Side-chain replacements in a minibinder against an Enterococcus transporter subunit

The target is the PTS cellobiose transporter subunit IIB from Enterococcus.

Target sequence: MTTIGLYCTTGLSSALLVQALKEQLGANNEAYIIHSAPFSEIFMTGKEFDCLLLAPHTRFNQDKVASAFPDKHIILLTEEEFRSRRLQRVIDEINI

Starting binder sequence: SSSFRERLRRIIRKMAKLLSDEDYIDIMDMLIAYIEPVEEEGVSEDIIKDLRKTFESYLKDLPDKAKELRELFEEFVEVLRSA

The predicted pose of the binder on its target:
């Protein structure tokens, strides 16, 4: 069971992305626990997840995130992925 | 400051009347992300250039509302520059 923390600037957009990810995973969704949160919480809660999935606008803090979580799988969404919610690259990357 | 952030958020809320709920959430999330970097490091032409490029990428799919959205966006930039 792989745990994923999905972080956007606000909790509203992260919830939309979680829904899209679950839908695109289909039956494979059961292999993951996916939790969404606003990015402001990442330094408090991010240690709890195997993978940190980040909205593109959080990139201003990318060095801080990488320093805080050097052993975690960090995936930064592109703007196109965020707008379209087409997440096949993400699905390919989280597949263990 | 709280006045700076509230002025910016008020401009964002004006965009809601021009956008679907999903487009508004996405644009709001994007614009809010620029507030803290500007507060911490000040406004730079690199940040404004990045913000403008990103905002225009959203307008490609919204041609009917682009003029009105650009007017509000320029108000947002003016407030950022006042930091």
């Amino acid at each position: 069971m792989t745990t994923i923390g999905l972080y956007c600037t606000t909790g509203l957009s992260s919830a939309l992305l979680v829904q899209a990810l679950k839908e695109q995973l289909g039956a494979n969704n059961e292999a993951y626990i996916i939790h969404s949160a606003p990015f402001s919480e990442i330094f408090m809660t991010g240690k709890e997840f195997d993978c940190l999935l980040l909205a593109p606008h959080t990139r201003f803090n990318q060095d801080k995130v990488a320093s805080a979580f050097p052993d975690k799988h960090i995936i930064l969404l592109t703007e196109e992925e965020f707008r379209s919610r087409r997440l096949q690259r993400v699905i390919d990357e989280i597949n263990i | 400051s709280s006045s700076f952030r509230e002025r910016l958020r008020r401009i964002i809320r004006k965009m809601a009347k021009l956008l679907s709920d999903e487009d508004y959430i996405d644009i709001m999330d994007m614009l809010i992300a620029y507030i803290e970097p500007v507060e911490e490091e000040g406004v730079s032409e690199d940040i404004i250039k990045d913000l403008r490029k990103t905002f225009e990428s959203y307008l490609k799919d919204l041609p009917d509302k682009a003029k009105e959205l650009r007017e509000l966006f320029e108000e947002f930039v003016e407030v950022l520059r006042s930091a």

All structures here are computed, and the changes in binding are predictions that no experiment has checked.

Trial 1. With aspartate in place of binder Thr54, predicted affinity falls. The threonine, on helix 3, rests against target Glu79, so charge repulsion is a possible cause, but the variant has no reliable modeled placement to confirm it.

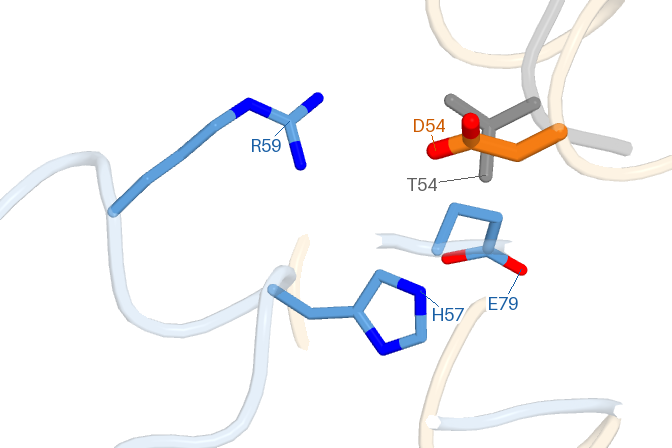
Aspartate in place of Thr54 near target Arg59 and Glu79, with the old side chain gray, the new one orange and target residues blue. Throughout, dashed lines are the polar contacts of just the one model drawn; the text goes by what most predictions agree on, which may be fewer bonds.

Trial 2. Aspartate in place of binder Glu22 lowers predicted affinity. The glutamate, on helix 2, only grazes target Leu16 and Arg85, and the variant's position is uncertain, so the contacts leave the loss unexplained.

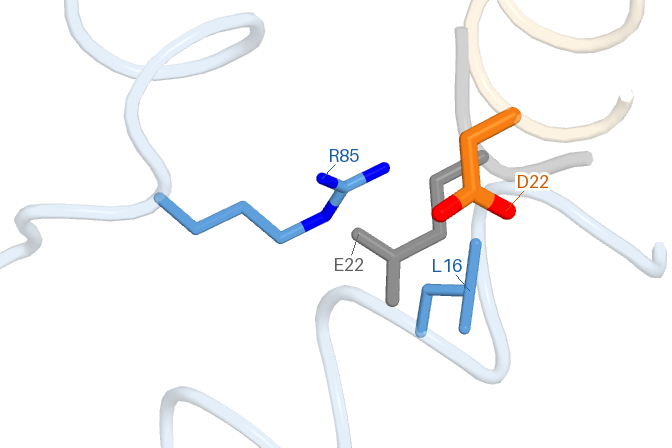
Aspartate in place of Glu22, near target Leu16 and Arg85.

Trial 3. The binder takes histidine in place of Asp29 and leucine in place of Pro37, and predicted affinity falls. Asp29 hydrogen-bonds with target Thr9, Thr10 and Ser13, while Pro37 lies against target Phe60. Histidine may fit that polar network poorly, though the new complex is uncertain and either replacement could be responsible.

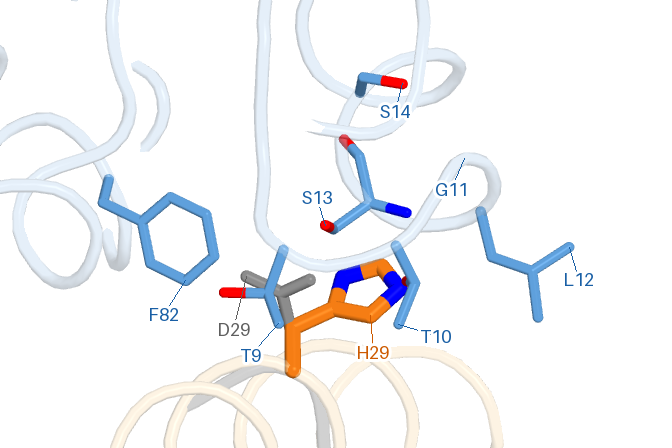
Histidine in place of Asp29, overlaid on the earlier design's pose beside target Thr9, Thr10 and Ser13.

Trial 4. Histidine in place of binder Asp26, together with serine in place of Met30, brings predicted affinity down. Asp26 touches target Phe82 and forms a salt bridge with target Arg85, and Met30 leans on target His57. Neither the charge nor the long nonpolar chain remains, but without a dependable model their effects cannot be traced.

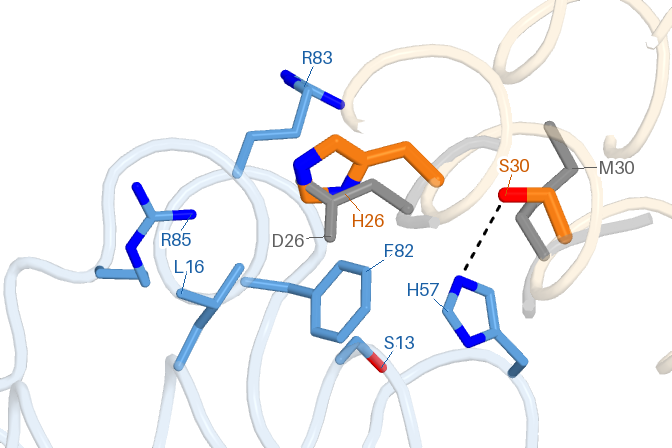
Histidine in place of Asp26 and serine in place of Met30, near target His57, Phe82 and Arg85.

Trial 5. When methionine stands in place of binder Glu36, predicted affinity falls. The glutamate has no persistent target contact and the variant's binding mode is unresolved, so no cause is evident.

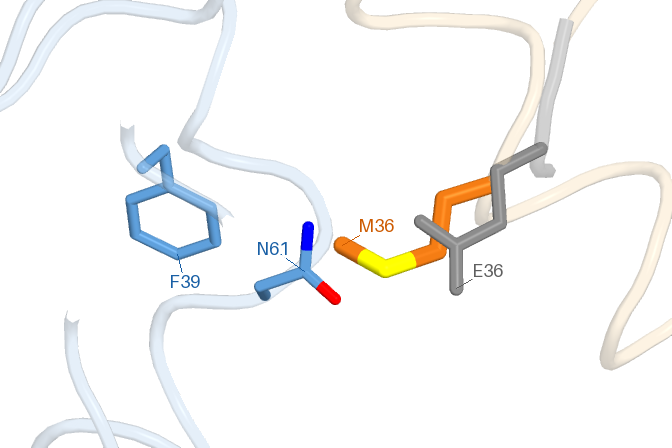
Methionine in place of Glu36, near target Phe39 and Asn61.

Trial 6. Histidine in place of binder Ser57 reduces predicted affinity. The serine hydrogen-bonds to target Arg83. A bulky ring may not reproduce that bond, although its own contacts cannot be assigned.

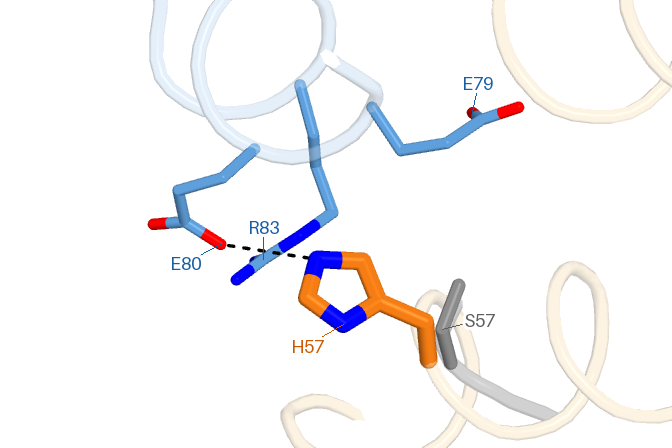
Histidine in place of Ser57, near target Glu79, Glu80 and Arg83.

Trial 7. With asparagine in place of binder Met30 and glutamine in place of Ser57, predicted affinity falls. The pair may disturb both the packing against target His57 and the hydrogen bond to target Arg83, but the model is too uncertain to tell.

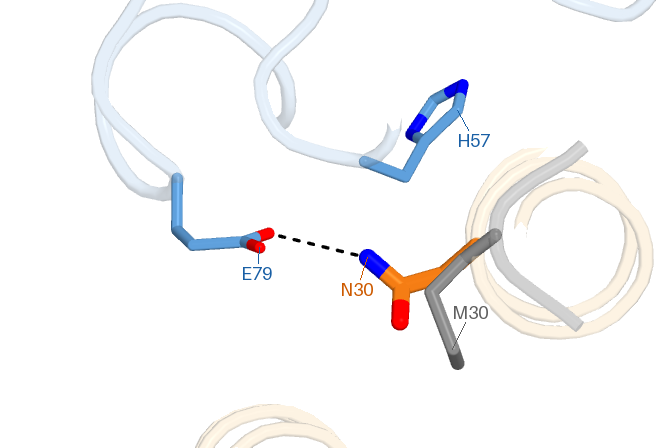
Asparagine in place of Met30, near target His57 and Glu79.

Trial 8. Glutamate goes in place of both Tyr34 and Asp50 of the binder, and predicted affinity falls. Tyr34 hydrogen-bonds to target Arg59 and lies against target Phe60, while Asp50 forms a salt bridge with the same arginine. Losing the aromatic ring is a plausible cost, though it is not isolated and the variant has no trustworthy placement. The starting design is still the current lead.

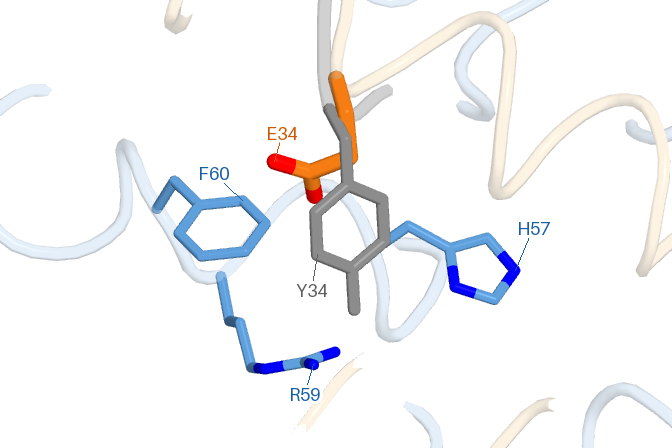
Glutamate in place of Tyr34, overlaid on the earlier design's pose beside target Arg59 and Phe60.

Trial 9. With leucine in place of binder Asp26, predicted affinity rises sharply. Leucine gives up the salt bridge to target Arg85 and packs against target Phe82 and Arg83, suggesting that this patch suits a nonpolar side chain better than a carboxylate. Binder Glu22 now pairs with Arg85. Binder Asp29 gains hydrogen bonds to target Thr9 and His57 while losing that to the side chain of target Thr10. This variant becomes the current lead.

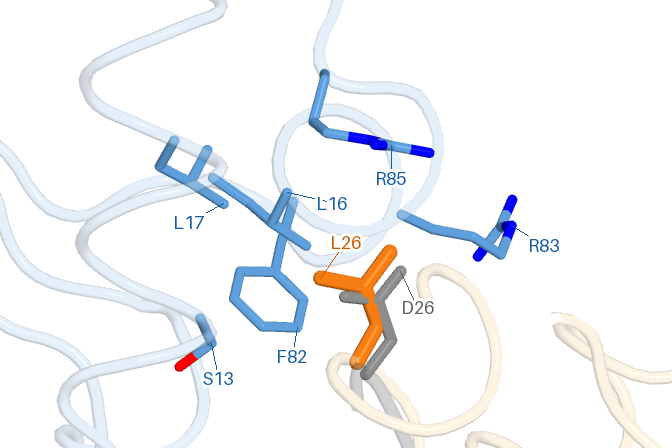
Leucine in place of Asp26, near target Phe82, Arg83 and Arg85.

Trial 10. Glutamine in place of binder Glu22 and tyrosine in place of Leu26 make predicted affinity fall steeply. Neutral glutamine loses the salt bridge to target Arg85, and tyrosine spreads across target Ser13, Leu16, Phe82 and Arg85. Target Arg83 trades its hydrogen bond with binder Ser57 for a salt bridge with binder Asp61. The missing charge, the larger ring or both may be at fault.

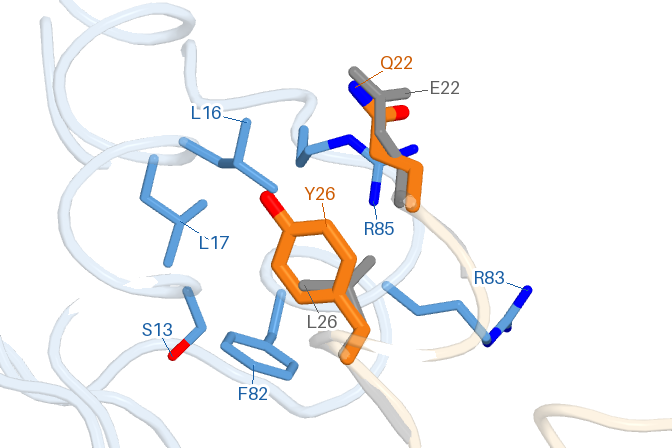
Tyrosine in place of Leu26 and glutamine in place of Glu22, near target Leu16, Phe82 and Arg85.

Trial 11. Aspartate in place of binder Thr54, now on the Leu26 design, leaves predicted affinity about unchanged. It forms a salt bridge with target Arg59 but sits close to the like charge of target Glu79. Binder Asp50 loses its own bridge to Arg59, and binder Asp29 loses its backbone hydrogen bond to target Thr9. Gains and losses may cancel, and the replacement is not kept.

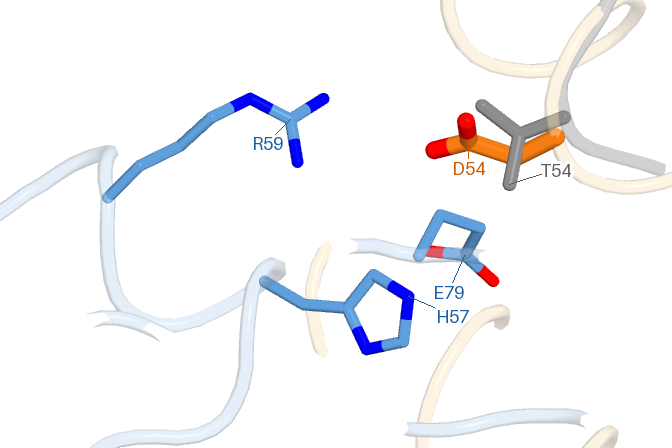
Aspartate in place of Thr54, near target His57, Arg59 and Glu79.

Trial 12. With leucine in place of binder Ala33, predicted affinity falls a long way. The alanine methyl tucks against target Thr9 and His57. Leucine probably needs more room than is available, although its complex cannot be modeled reliably.

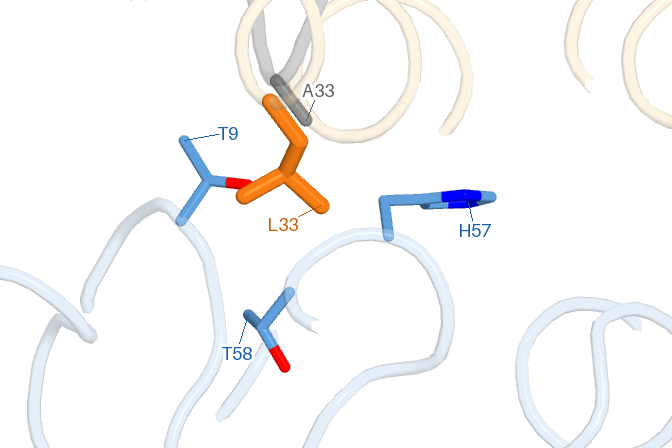
Leucine in place of Ala33, near target Thr9, His57 and Thr58.

Trial 13. The binder takes aspartate in place of Glu22 and glycine in place of Ala33, and predicted affinity rises. Asp22 preserves the contact with target Leu16 and the salt bridge with target Arg85, while Gly33 just brushes target Thr9, His57 and Phe60. Smaller residues may let helix 2 settle more comfortably, but neither can be credited alone. Both enter the current lead.

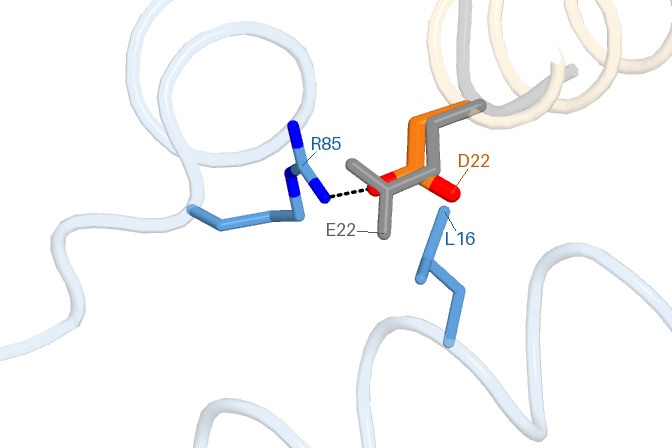
Aspartate in place of Glu22, beside target Leu16 and Arg85.

Trial 14. Tyrosine in place of binder Glu36, with glutamine in place of Tyr58, lowers predicted affinity. In the current lead Glu36 hydrogen-bonds to target Asn61, whereas Tyr36 finds no lasting partner. Gln58 still touches target Arg83 but lacks the tyrosine's hydrogen bond and packing with target Glu79. These losses seem to outweigh a new contact between binder Ile47 and target Phe60.

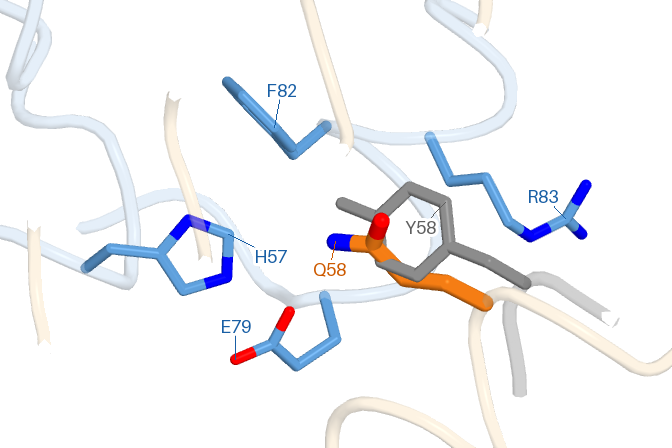
Glutamine in place of Tyr58, near target Glu79, Phe82 and Arg83.

Trial 15. Leucine in place of binder Gly33 causes a large fall in predicted affinity. No dependable complex emerges, but the result agrees with trial 12 in suggesting little space beside target Thr9 and His57.

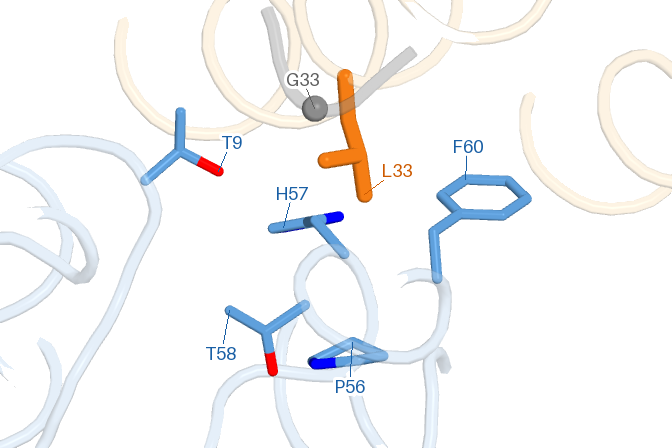
Leucine in place of Gly33, near target Thr9, His57 and Phe60.

Trial 16. With tryptophan in place of binder Glu40 and aspartate in place of Thr54, predicted affinity rises. Glu40 hardly reaches target Lys64, and Trp40 makes no consistent target contact. Asp54 lies against target Glu79 despite their like charges, and binder Tyr58 loses its packing there. The contacts do not account for the gain, and the share due to each replacement is unknown. Both are carried into the current lead.

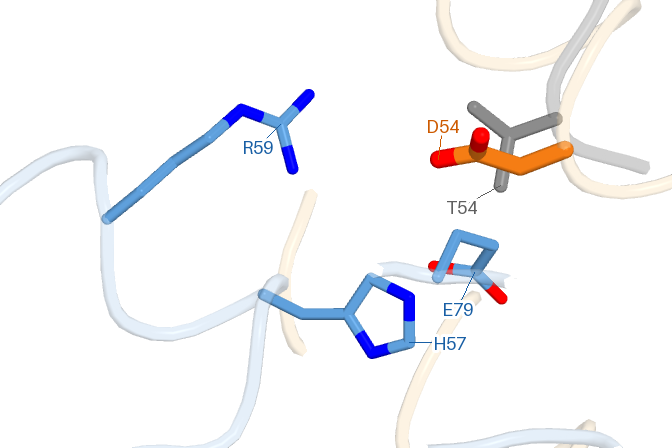
Aspartate in place of Thr54, beside target His57, Arg59 and Glu79.

Trial 17. Tyrosine in place of binder Asp54 makes predicted affinity fall. It keeps the contact with target Glu79 and removes the like-charge pairing, so simple repulsion cannot explain the preferences at this position.

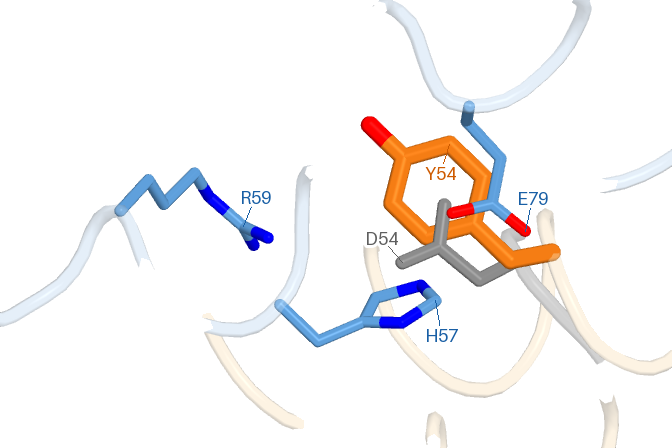
Tyrosine in place of Asp54, near target His57, Arg59 and Glu79.

Trial 18. When tryptophan goes in place of binder Gly33, predicted affinity falls sharply. It touches target Thr9, Phe39, His57, Thr58 and Asn61 and hydrogen-bonds to the backbone of that histidine. Binder Asp54 and Asp61 gain salt bridges to target Arg59 and Arg83, respectively, while target Phe60 loses binder Pro37 and meets binder Asp50. The bulky ring probably shifts the binder into a poorer fit despite the added contacts.

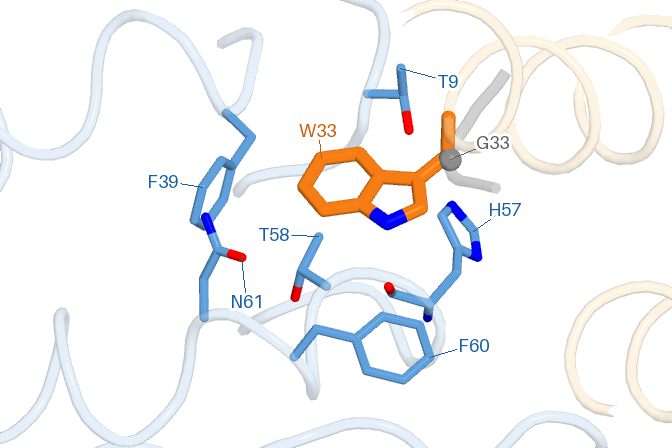
Tryptophan in place of Gly33, near target Thr9, Phe39, His57 and Asn61.

Trial 19. With valine in place of binder Ile32 and glutamate in place of Ser57, predicted affinity falls. Valine still touches target Thr9, and glutamate turns the hydrogen bond with target Arg83 into a salt bridge. Thinner packing or an extra charge near target Glu79 could contribute, but the contacts show no clear cause. Neither replacement is kept.

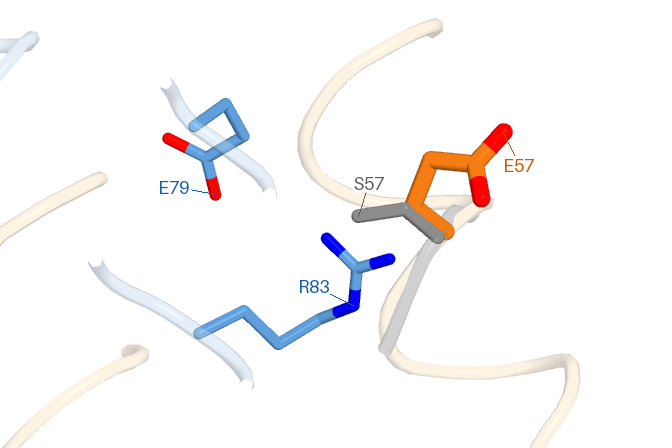
Glutamate in place of Ser57, near target Glu79 and Arg83.

The best design overall comes from trial 16 and carries Asp22, Leu26, Gly33, Trp40 and Asp54. Its interface is modeled with confidence, and its predicted affinity is far above that of the start.

Final binder sequence: SSSFRERLRRIIRKMAKLLSDDDYILIMDMLIGYIEPVEWEGVSEDIIKDLRKDFESYLKDLPDKAKELRELFEEFVEVLRSA

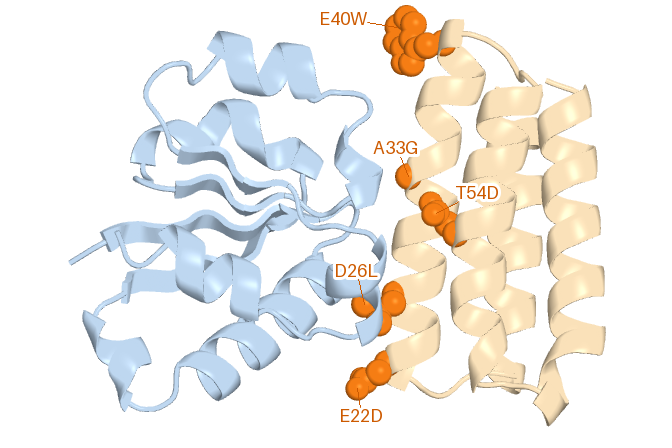
The whole final complex, with the target pale blue, the binder pale orange and the side chains that differ from the start as orange spheres.

The predictions favor a binder whose helix 2 presents aliphatic side chains to the target's nonpolar patch: Ile25 against target Leu12 and Leu16, and Leu26 against target Leu16, Phe82 and Arg83. Leu26 is the only gain isolated by a single replacement. Around it, the models favor an acid at binder position 22 for target Arg85, and Asp29 for hydrogen bonds with target Thr9, Thr10, Ser13 and His57.

Further along, binder Met30 and Ile32 supply nonpolar contact with target His57 and Thr9, respectively. Binder Tyr34 and Pro37 cover target Phe60, with the tyrosine also bonding to target Arg59. On helix 3, small polar Ser57 suits target Arg83, and Tyr58 bonds to target Glu79. Most of these preferences rest on modeled contacts and paired replacements, and the benefit of Trp40 with Asp54 remains unexplained.

The predictions argue most strongly against bulk at binder position 33, where glycine or alanine fits. They also disfavor histidine at 57, tyrosine at 54, and tyrosine at 26 combined with glutamine at 22. Aspartate at 22 or 54 lowers predicted affinity in the starting design, yet both appear in the best one, so each needs judging alongside the rest of the sequence.